The target is an HPt domain-containing protein from Oceanospirillales, and the sequence used may be a single domain of it. The binder is an antibody Fv. All structures and binding outcomes described here are computed, and none is measured.

Target: MLEEIMEDEFPELIQVYIADSDPRIKALQQALDAKDCTELRHISHSFKGASGNIAALPLADLCFKLEEEARNDSLENITSLISRIDNEYQSVRSILLSLVS

Starting design: VH: DVQLQESGPSLVKPSQTLSLTCSVTGDSITDDHWSWIRKFPGNRLEYMGYVSESGFTFYNPSLKSRISITRDTSKNQYYLDLNSVTTEDTATYYCANQPGQYWGQGTLVTVSA VL: DIVLTQSPATLSVTPGNSVSLSCRASQSVSDFLHWYQQKSHESPRLLIKFASERVSGIPSRFSGSGSGTDFTLSINSVETEDFGMYFCQQFATAPITFGGGTKLEIK

Predicted structure:
Amino acid sequence: MLEEIMEDEFPELIQVYIADSDPRIKALQQALDAKDCTELRHISHSFKGASGNIAALPLADLCFKLEEEARNDSLENITSLISRIDNEYQSVRSILLSLVS
Amino acid sequence: DVQLQESGPSLVKPSQTLSLTCSVTGDSITDDHWSWIRKFPGNRLEYMGYVSESGFTFYNPSLKSRISITRDTSKNQYYLDLNSVTTEDTATYYCANQPGQYWGQGTLVTVSA
Amino acid sequence: DIVLTQSPATLSVTPGNSVSLSCRASQSVSDFLHWYQQKSHESPRLLIKFASERVSGIPSRFSGSGSGTDFTLSINSVETEDFGMYFCQQFATAPITFGGGTKLEIK
Repeated sequence: MLEEIMEDEFPELIQVYIADSDPRIKALQQALDAKDCTELRHISHSFKGASGNIAALPLADLCFKLEEEARNDSLENITSLISRIDNEYQSVRSILLSLVS
Repeated sequence: DVQLQESGPSLVKPSQTLSLTCSVTGDSITDDHWSWIRKFPGNRLEYMGYVSESGFTFYNPSLKSRISITRDTSKNQYYLDLNSVTTEDTATYYCANQPGQYWGQGTLVTVSA
Repeated sequence: DIVLTQSPATLSVTPGNSVSLSCRASQSVSDFLHWYQQKSHESPRLLIKFASERVSGIPSRFSGSGSGTDFTLSINSVETEDFGMYFCQQFATAPITFGGGTKLEIK
């Protein structure tokens, strides 16, 4: 369980994480629509760091994969990858909200 | 190019604290998540825990009462402390980044009286 | 903890032949599974991430497949440099766990 590994500051960390990450999902799709690999790389890097800070390791590693695809200007499968990131984030988000309610 | 190197004693007595250092070059430890993994005799691997890029720590529950992972960002190093060791803690200890892309060479630590 | 059971424990093969290594998870890990190679006196090397994505620089004779609970690492036409230990690792659920490994050795 994510909370079982976290420190006492967890509720505030969760609120900041969600507030920052909700717009990241939309920003990823917008950057893809613009074929902006630089922006895809920056958002995914930030998302990877934030997700590792809350032990959401599958999400962090998906973001790392997107960062590498974007760094290499490799747009193949990025639509699918962003969809996977969104799905995993929604699952993480649901769990995190249940822990602070 | 990212490189990791473990350092510390190769022999520790039972009940003492095992302390290791991982020195990282080619990347800042604030830009990734950093792990300790150990390999026991008989080839069993155990993930011990990691420190996040912001300094948060996550430990394998089997070690939670004994393990501490810390870091010094000014030296670009992170550390493992394992308290109250027994001979069952004899293993090769590796540092690695969390996704497992970069690994140190490993250091054998023997716990023996 | 999610238990990863690797089989066989030892696999003897003549170079040039193909092999498949199995990793089975005690519950679904989706495709959140990596494969590592560890040769004698070396650290682990990441081969396959996300069950099927070969890491840059890994020979194309290595491939991974599977999702959920059953995963396979395939080595087409084994070369002498491929002998060693192979481990799977899941990162879907904390704590991260490894399989017990498969030793690939010359027949």

Binder residues carry the prefix H: (heavy chain) or L: (light chain), target residues carry none, and numbering is sequential along each chain.

The starting Fv sits on a largely helical surface. H:H33 and H:Y50 hydrogen-bond to the backbone of K48 and G52, respectively. H:S52 and H:S54 hydrogen-bond to N53, while H:F56 and H:F58 cover nearby nonpolar residues, including I5, L13 and A55. H:Y50, H:Q98 and L:I96 converge on L57. L:F32, L:F50 and L:F91 lie across P58, D61, L62, K65 and E88, and salt bridges join L:D31 to R84 and L:E53 to K65. This design is the first running best.

## Step 1: H:F58I

Computed against the running best, H:F58I is flat for binding. The CDR-H2 phenylalanine touches I5, M6, N53, I54 and A55, whereas the smaller isoleucine reaches only A55. H:S54 and H:F56 also lose contacts, and H:D31 gains one with H45. The ring's broad coverage appears dispensable here, but the replacement is not kept.

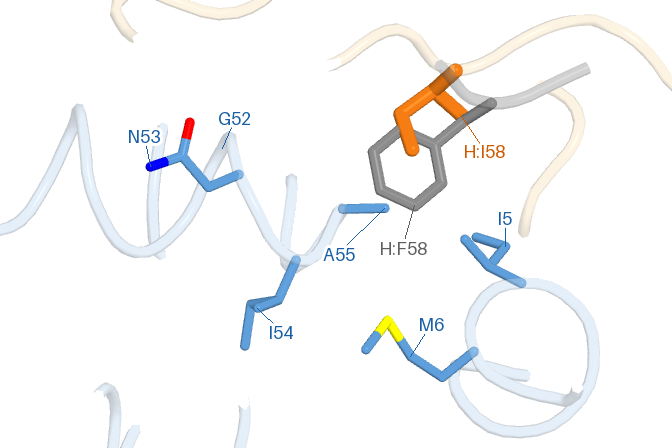
H:F58I near I5, M6, N53 and A55, with the old side chain in gray, the new one in orange and target residues in blue. Only one of the repeated predictions is pictured each time, with dashes for its possible hydrogen bonds; only those that persist from model to model count as bonds in the text.

## Step 2: L:D31N

Carrying L:D31N, the binder is predicted to be far weaker than the running best. The CDR-L1 aspartate forms a salt bridge with R84, and asparagine is similar in size but uncharged. The variant cannot be placed reliably on the target, so its contacts are unknown. Loss of the charge pair is the likely cause, and L:D31 stays.

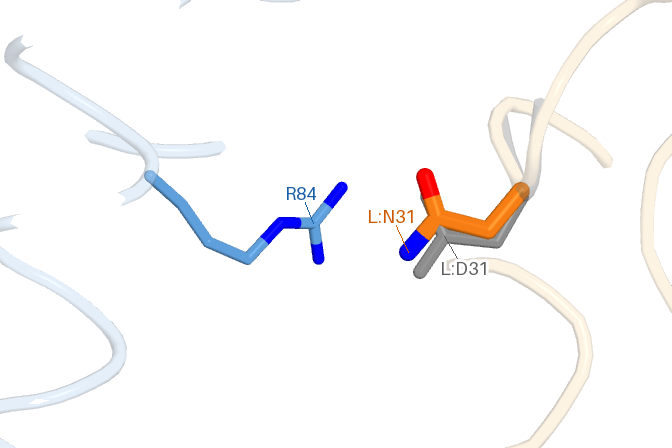
L:D31N and R84, with the variant laid onto the earlier design's pose.

## Step 3: L:E53T

Here L:E53T is examined, and modelled binding is essentially unaffected. In CDR-L2, threonine trades the salt bridge with K65 for a hydrogen bond and still lies against the lysine. H:F56 gains contact with M6. A neutral polar partner seems sufficient for K65, although with no gain the glutamate is retained.

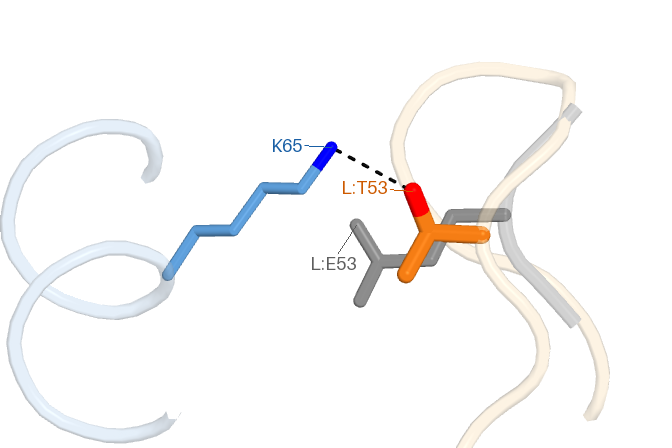
L:E53T beside K65.

## Step 4: H:Q98L

H:Q98L against the running best is a predicted tie. The CDR-H3 glutamine rests against L57, but leucine only grazes it, so the added hydrophobicity brings no better packing. Elsewhere, H:F56 meets M6 and L:H34 hydrogen-bonds to D61, which may compensate. The running best is unchanged.

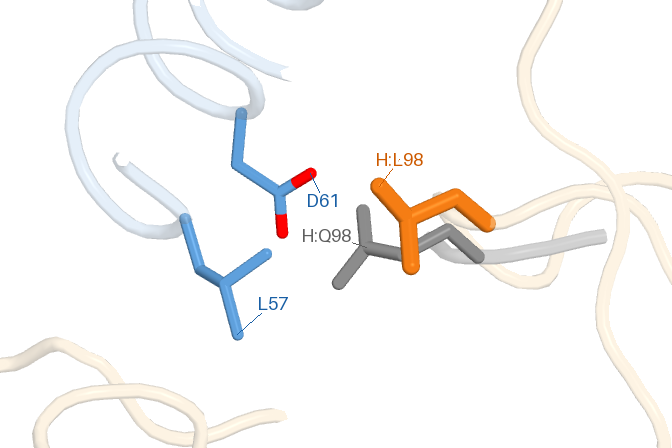
H:Q98L with L57 and D61.

## Step 5: H:P99R

With H:P99R, computed binding improves over the running best. The CDR-H3 proline scarcely reaches D61, while the long arginine side chain lies against F64. A salt bridge also forms between L:K49 and E68, and L:F50 loses contact with K65. The new contacts may outweigh the arginine's approach to the like-charged K48. H:P99R is carried forward.

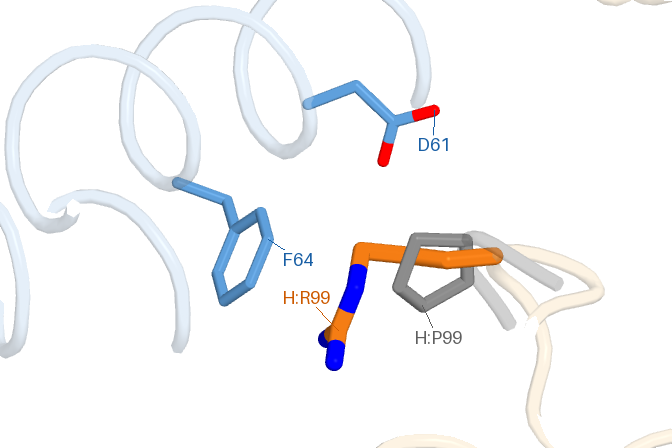
H:P99R near D61 and F64.

## Step 6: H:Y59F

The H:Y59F form is predicted to perform on a par with the running best. This CDR-H2 position only skims E4, with or without the hydroxyl, which suggests that the group contributes little. L:F50 regains contact with K65. The replacement is set aside.

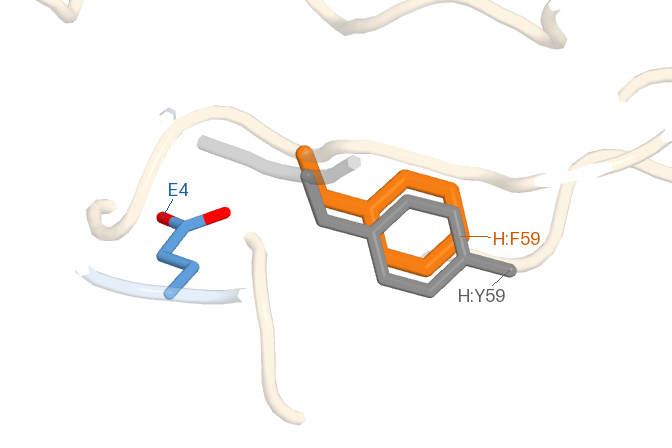
H:Y59F beside E4.

## Step 7: H:Y50N

Computed against the running best, H:Y50N is negative for binding. At this stage the CDR-H2 tyrosine hydrogen-bonds to the backbone of G52 and A55 and touches A55 and L57. Asparagine makes no stable contact with the target. Although polar, it is probably too short to reach the backbone, and it offers no ring to L57. H:Y50 stays.

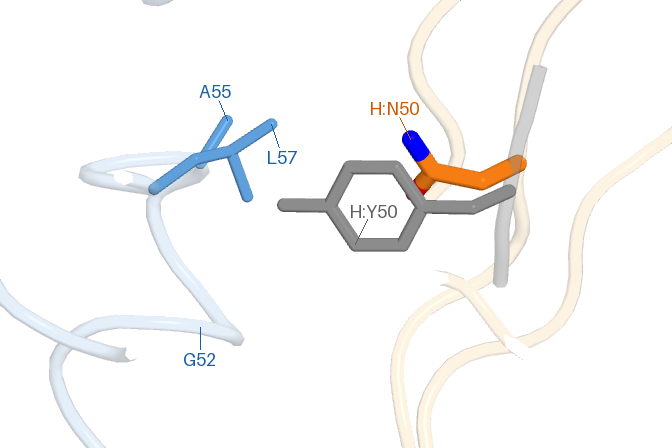
H:Y50N with G52, A55 and L57.

## Step 8: H:H33F/H:E53M/L:A94F

Carrying H:H33F/H:E53M/L:A94F, the binder is predicted to be stronger than the running best. In CDR-H1, histidine touches G49 and G52, and phenylalanine extends this to K48, L57 and A60. Glycines leave a helix surface open, which may suit a flat nonpolar ring. In CDR-H2, methionine exchanges the glutamate's contact with G49 for contacts with H45 and K48. In CDR-L3, alanine touches M1, whereas phenylalanine only brushes M1 and L57.

H:Y50 loses its hold on A55, H:S54 loses its backbone hydrogen bond to N53, and L:F50 regains K65. No single replacement can be credited, and all three are carried forward.

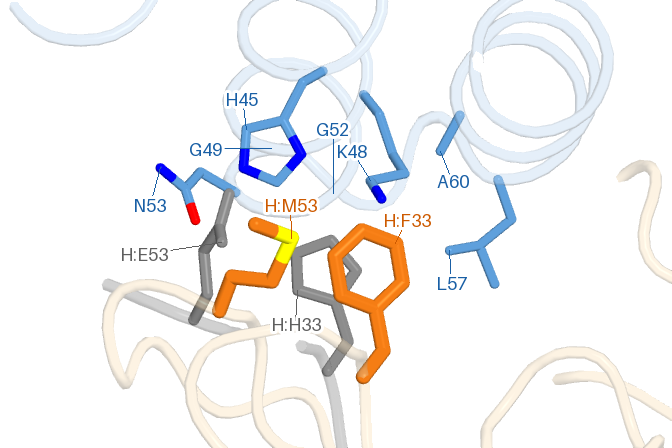
H:H33F and H:E53M with H45, K48, G49, G52, L57 and A60.

## Step 9: H:F56I

H:F56I is examined next and leaves predicted binding about the same. Isoleucine preserves this CDR-H2 position's contacts with M6 and N53, while H:D32 and H:F33 pick up F64. Nonpolar bulk seems to serve here without an aromatic ring. The replacement is not adopted.

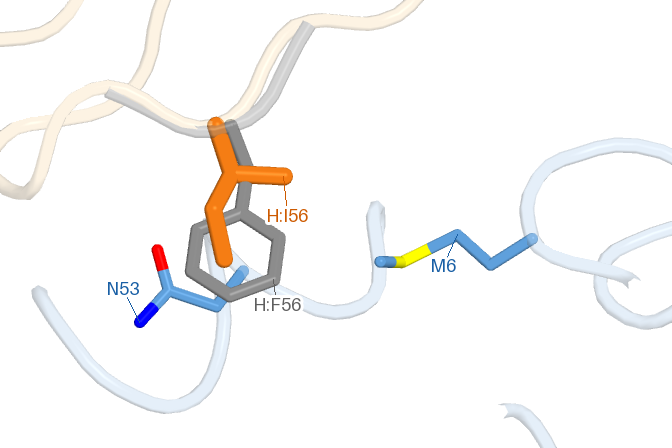
H:F56I against M6 and N53.

## Step 10: H:S54R/H:F56L/H:R99N

Between H:S54R/H:F56L/H:R99N and the running best, the modelled advantage goes to the running best by a wide margin. H:R54 touches N53 but lacks the serine's hydrogen bond. H:L56 keeps N53 and loses M6, H:N99 still meets F64, and H:M53 loses K48. Crowding a small polar site with arginine is a plausible cause, but the three effects cannot be separated. None is kept.

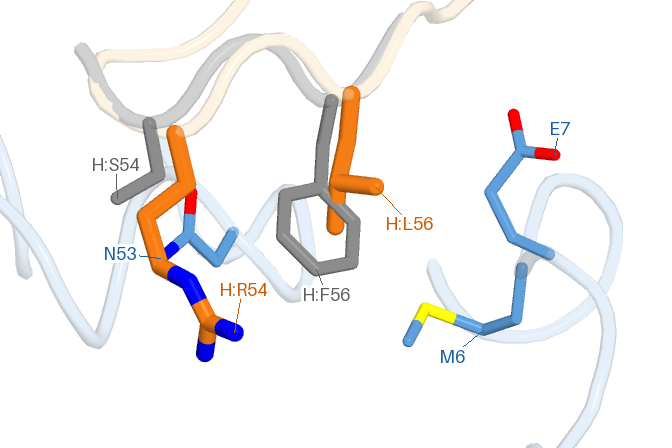
H:F56L and H:S54R with M6, E7 and N53.

## Step 11: H:F58I

With H:F58I on the current background, predicted binding improves over the running best. Isoleucine gives up N53 and I54 but holds A55 and, unlike in step 1, I5. H:Y50 gains packing against G52, and H:Q98 forms a hydrogen bond to D61. The smaller side chain may let the altered interface settle more closely. The same replacement ties in step 1, so its value appears to depend on the intervening changes. It is carried forward.

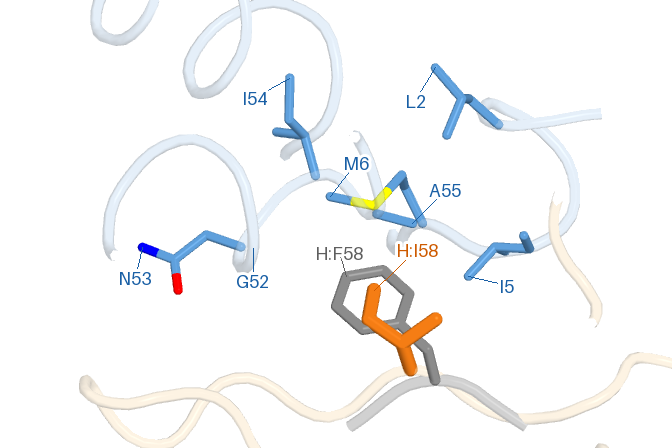
H:F58I with I5, N53, I54 and A55.

## Step 12: H:F33T/H:Y50T/H:S54F

The H:F33T/H:Y50T/H:S54F form is predicted to perform far worse than the running best. Neither threonine engages the target consistently, so the ring contacts spanning K48 to A60 and the tyrosine's hydrogen bond to G52 disappear. H:F54 touches G49 and N53 but cannot replace the serine's hydrogen bond. The H:M53–K48 and H:Q98–D61 contacts are also lost. Removing both rings probably leaves a gap, although individual costs are unresolved. The set is rejected.

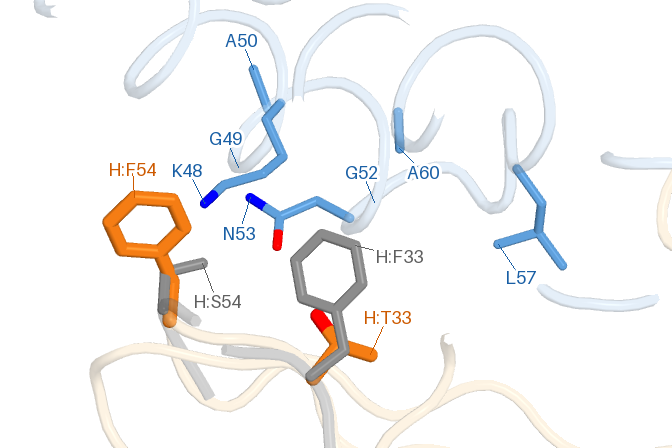
H:F33T and H:S54F with K48, G49, G52, N53 and A60.

## Step 13: H:F33Y

Computed against the running best, H:F33Y is negative for binding. Tyrosine hydrogen-bonds to the backbone of K48 and G52, but its packing shifts from K48 and G49 toward L57, and the H:Q98–D61 bond is lost. Accommodating the hydroxyl may displace the ring at a cost that the new hydrogen bonds do not repay. H:F33 is retained.

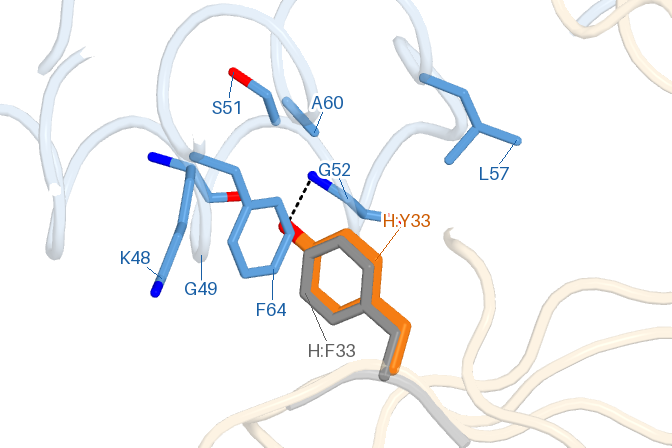
H:F33Y with K48, G49, G52, L57 and A60.

## Step 14: L:D31L

Carrying L:D31L, the binder is expected to be much weaker than the running best. Leucine finds no lasting contact in place of the salt bridge with R84. L:E53 pairs with R84 instead, L:K49 comes close to the like-charged K65, and several heavy-chain contacts are lost. Together with step 2, this suggests that R84 needs a negative charge at this particular position. L:D31 stays.

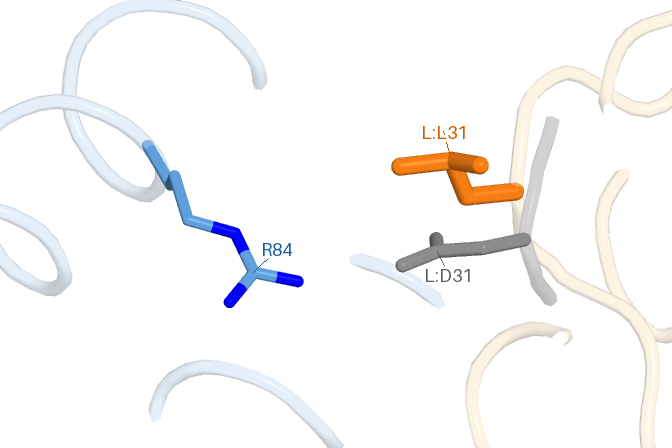
L:D31L beside R84.

## Step 15: H:R99P

Here the reversion H:R99P is examined, and modelled binding is diminished, consistent with step 5. Proline now touches F64 too, so that contact alone cannot account for the preference for arginine. H:D31 gains a hydrogen bond to K48, H:Q101 reaches F64, and L:F50 loses K65. These contacts do not clearly explain the result. H:R99 is kept.

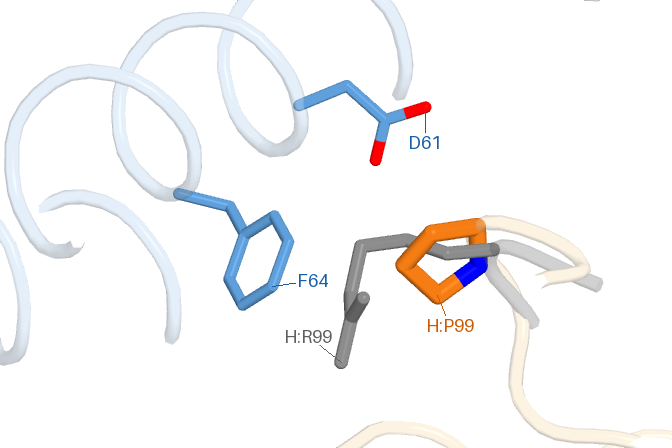
H:R99P near D61 and F64.

## Step 16: L:F32I

L:F32I against the running best gives a large predicted advantage to the running best. The CDR-L1 phenylalanine spans P58 and E88, while isoleucine reaches only P58. The heavy chain also loses the H:Y50–G52 and H:S52–N53 packing and the H:Q98–D61 bond. The ring may help seat the whole Fv, and it is retained.

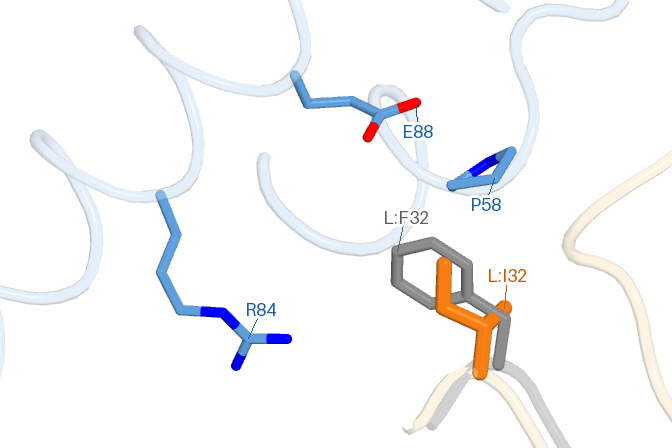
L:F32I with P58, R84 and E88.

## Step 17: H:F33L/H:S54I/L:I96T

With H:F33L/H:S54I/L:I96T, computed binding deteriorates relative to the running best. H:L33 keeps only G52 from the ring's footprint, H:I54 touches N53 without hydrogen-bonding to it, and L:T96 in CDR-L3 no longer holds L57. H:Y50 regains a hydrogen bond to the A55 backbone. Each replacement removes an interaction, so any of them could contribute. None is carried forward.

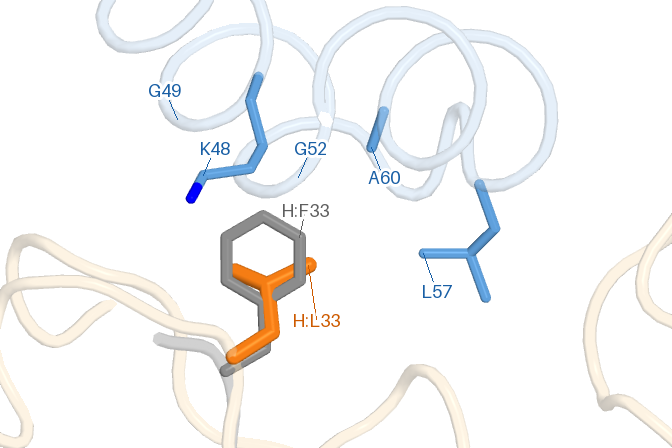
H:F33L with K48, G49, G52, L57 and A60.

## Step 18: L:F32V

The L:F32V form is predicted to perform far worse than the running best. Like isoleucine, valine keeps P58 and loses E88, and the H:Q98–D61 bond again disappears. Both results suggest that hydrophobicity is insufficient here without the reach and flat face of a ring. L:F32 stays.

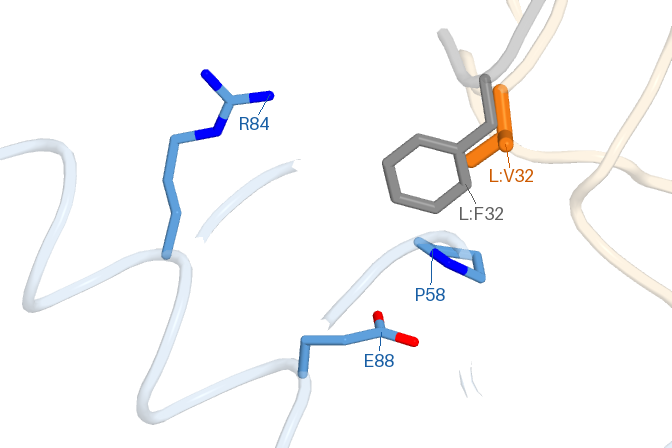
L:F32V with P58, R84 and E88.

## The final design

The best design overall comes from step 11 and carries H:H33F/H:E53M/H:F58I/H:P99R/L:A94F. It is predicted to bind far better than the starting design, and its interface is modelled with confidence. In this model, L:F94 joins H:I58 against I5 and A55, and the framework residue H:K64 hydrogen-bonds to the backbone of E4.

Final design: VH: DVQLQESGPSLVKPSQTLSLTCSVTGDSITDDFWSWIRKFPGNRLEYMGYVSMSGFTIYNPSLKSRISITRDTSKNQYYLDLNSVTTEDTATYYCANQRGQYWGQGTLVTVSA VL: DIVLTQSPATLSVTPGNSVSLSCRASQSVSDFLHWYQQKSHESPRLLIKFASERVSGIPSRFSGSGSGTDFTLSINSVETEDFGMYFCQQFATFPITFGGGTKLEIK

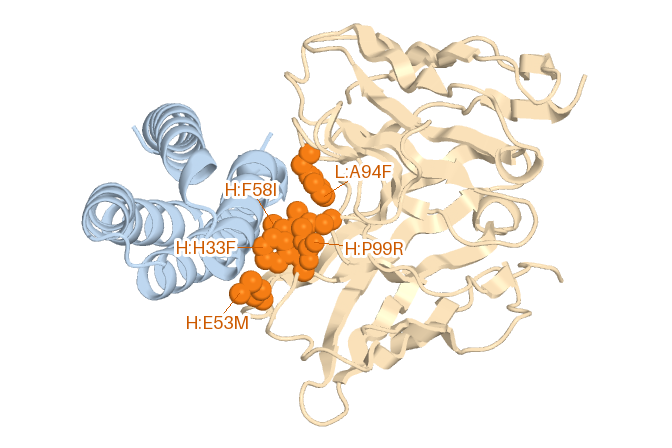
The whole final complex, with the target in pale blue, the binder in pale orange and the side chains that differ from the start as orange spheres.

## What the target wants from a binder

On the light chain, the predictions most strongly favor an acidic L:D31 facing R84 and an aromatic L:F32 spanning P58 and E88. On the heavy chain, they favor H:F33 over tyrosine on the surface around G49 and G52, and H:Y50 reaching both the G52 backbone and L57. Arginine is preferred to proline at H:99, beside F64. Isoleucine suits the I5/A55 patch at H:58, but its advantage appears only alongside the other retained replacements.

A small hydrogen-bonding residue at H:54 facing N53, a nonpolar L:I96 facing L57, and the H:M53 and L:F94 side chains also belong to the favored design, although they are only tested in combination. There is more latitude at H:56, H:59, L:53 and H:98, the last tested only before its bond to D61 forms.

The predictions argue against neutralizing L:D31, shrinking the rings at L:32 or H:50, and adding a hydroxyl to H:F33, even though it makes new hydrogen bonds.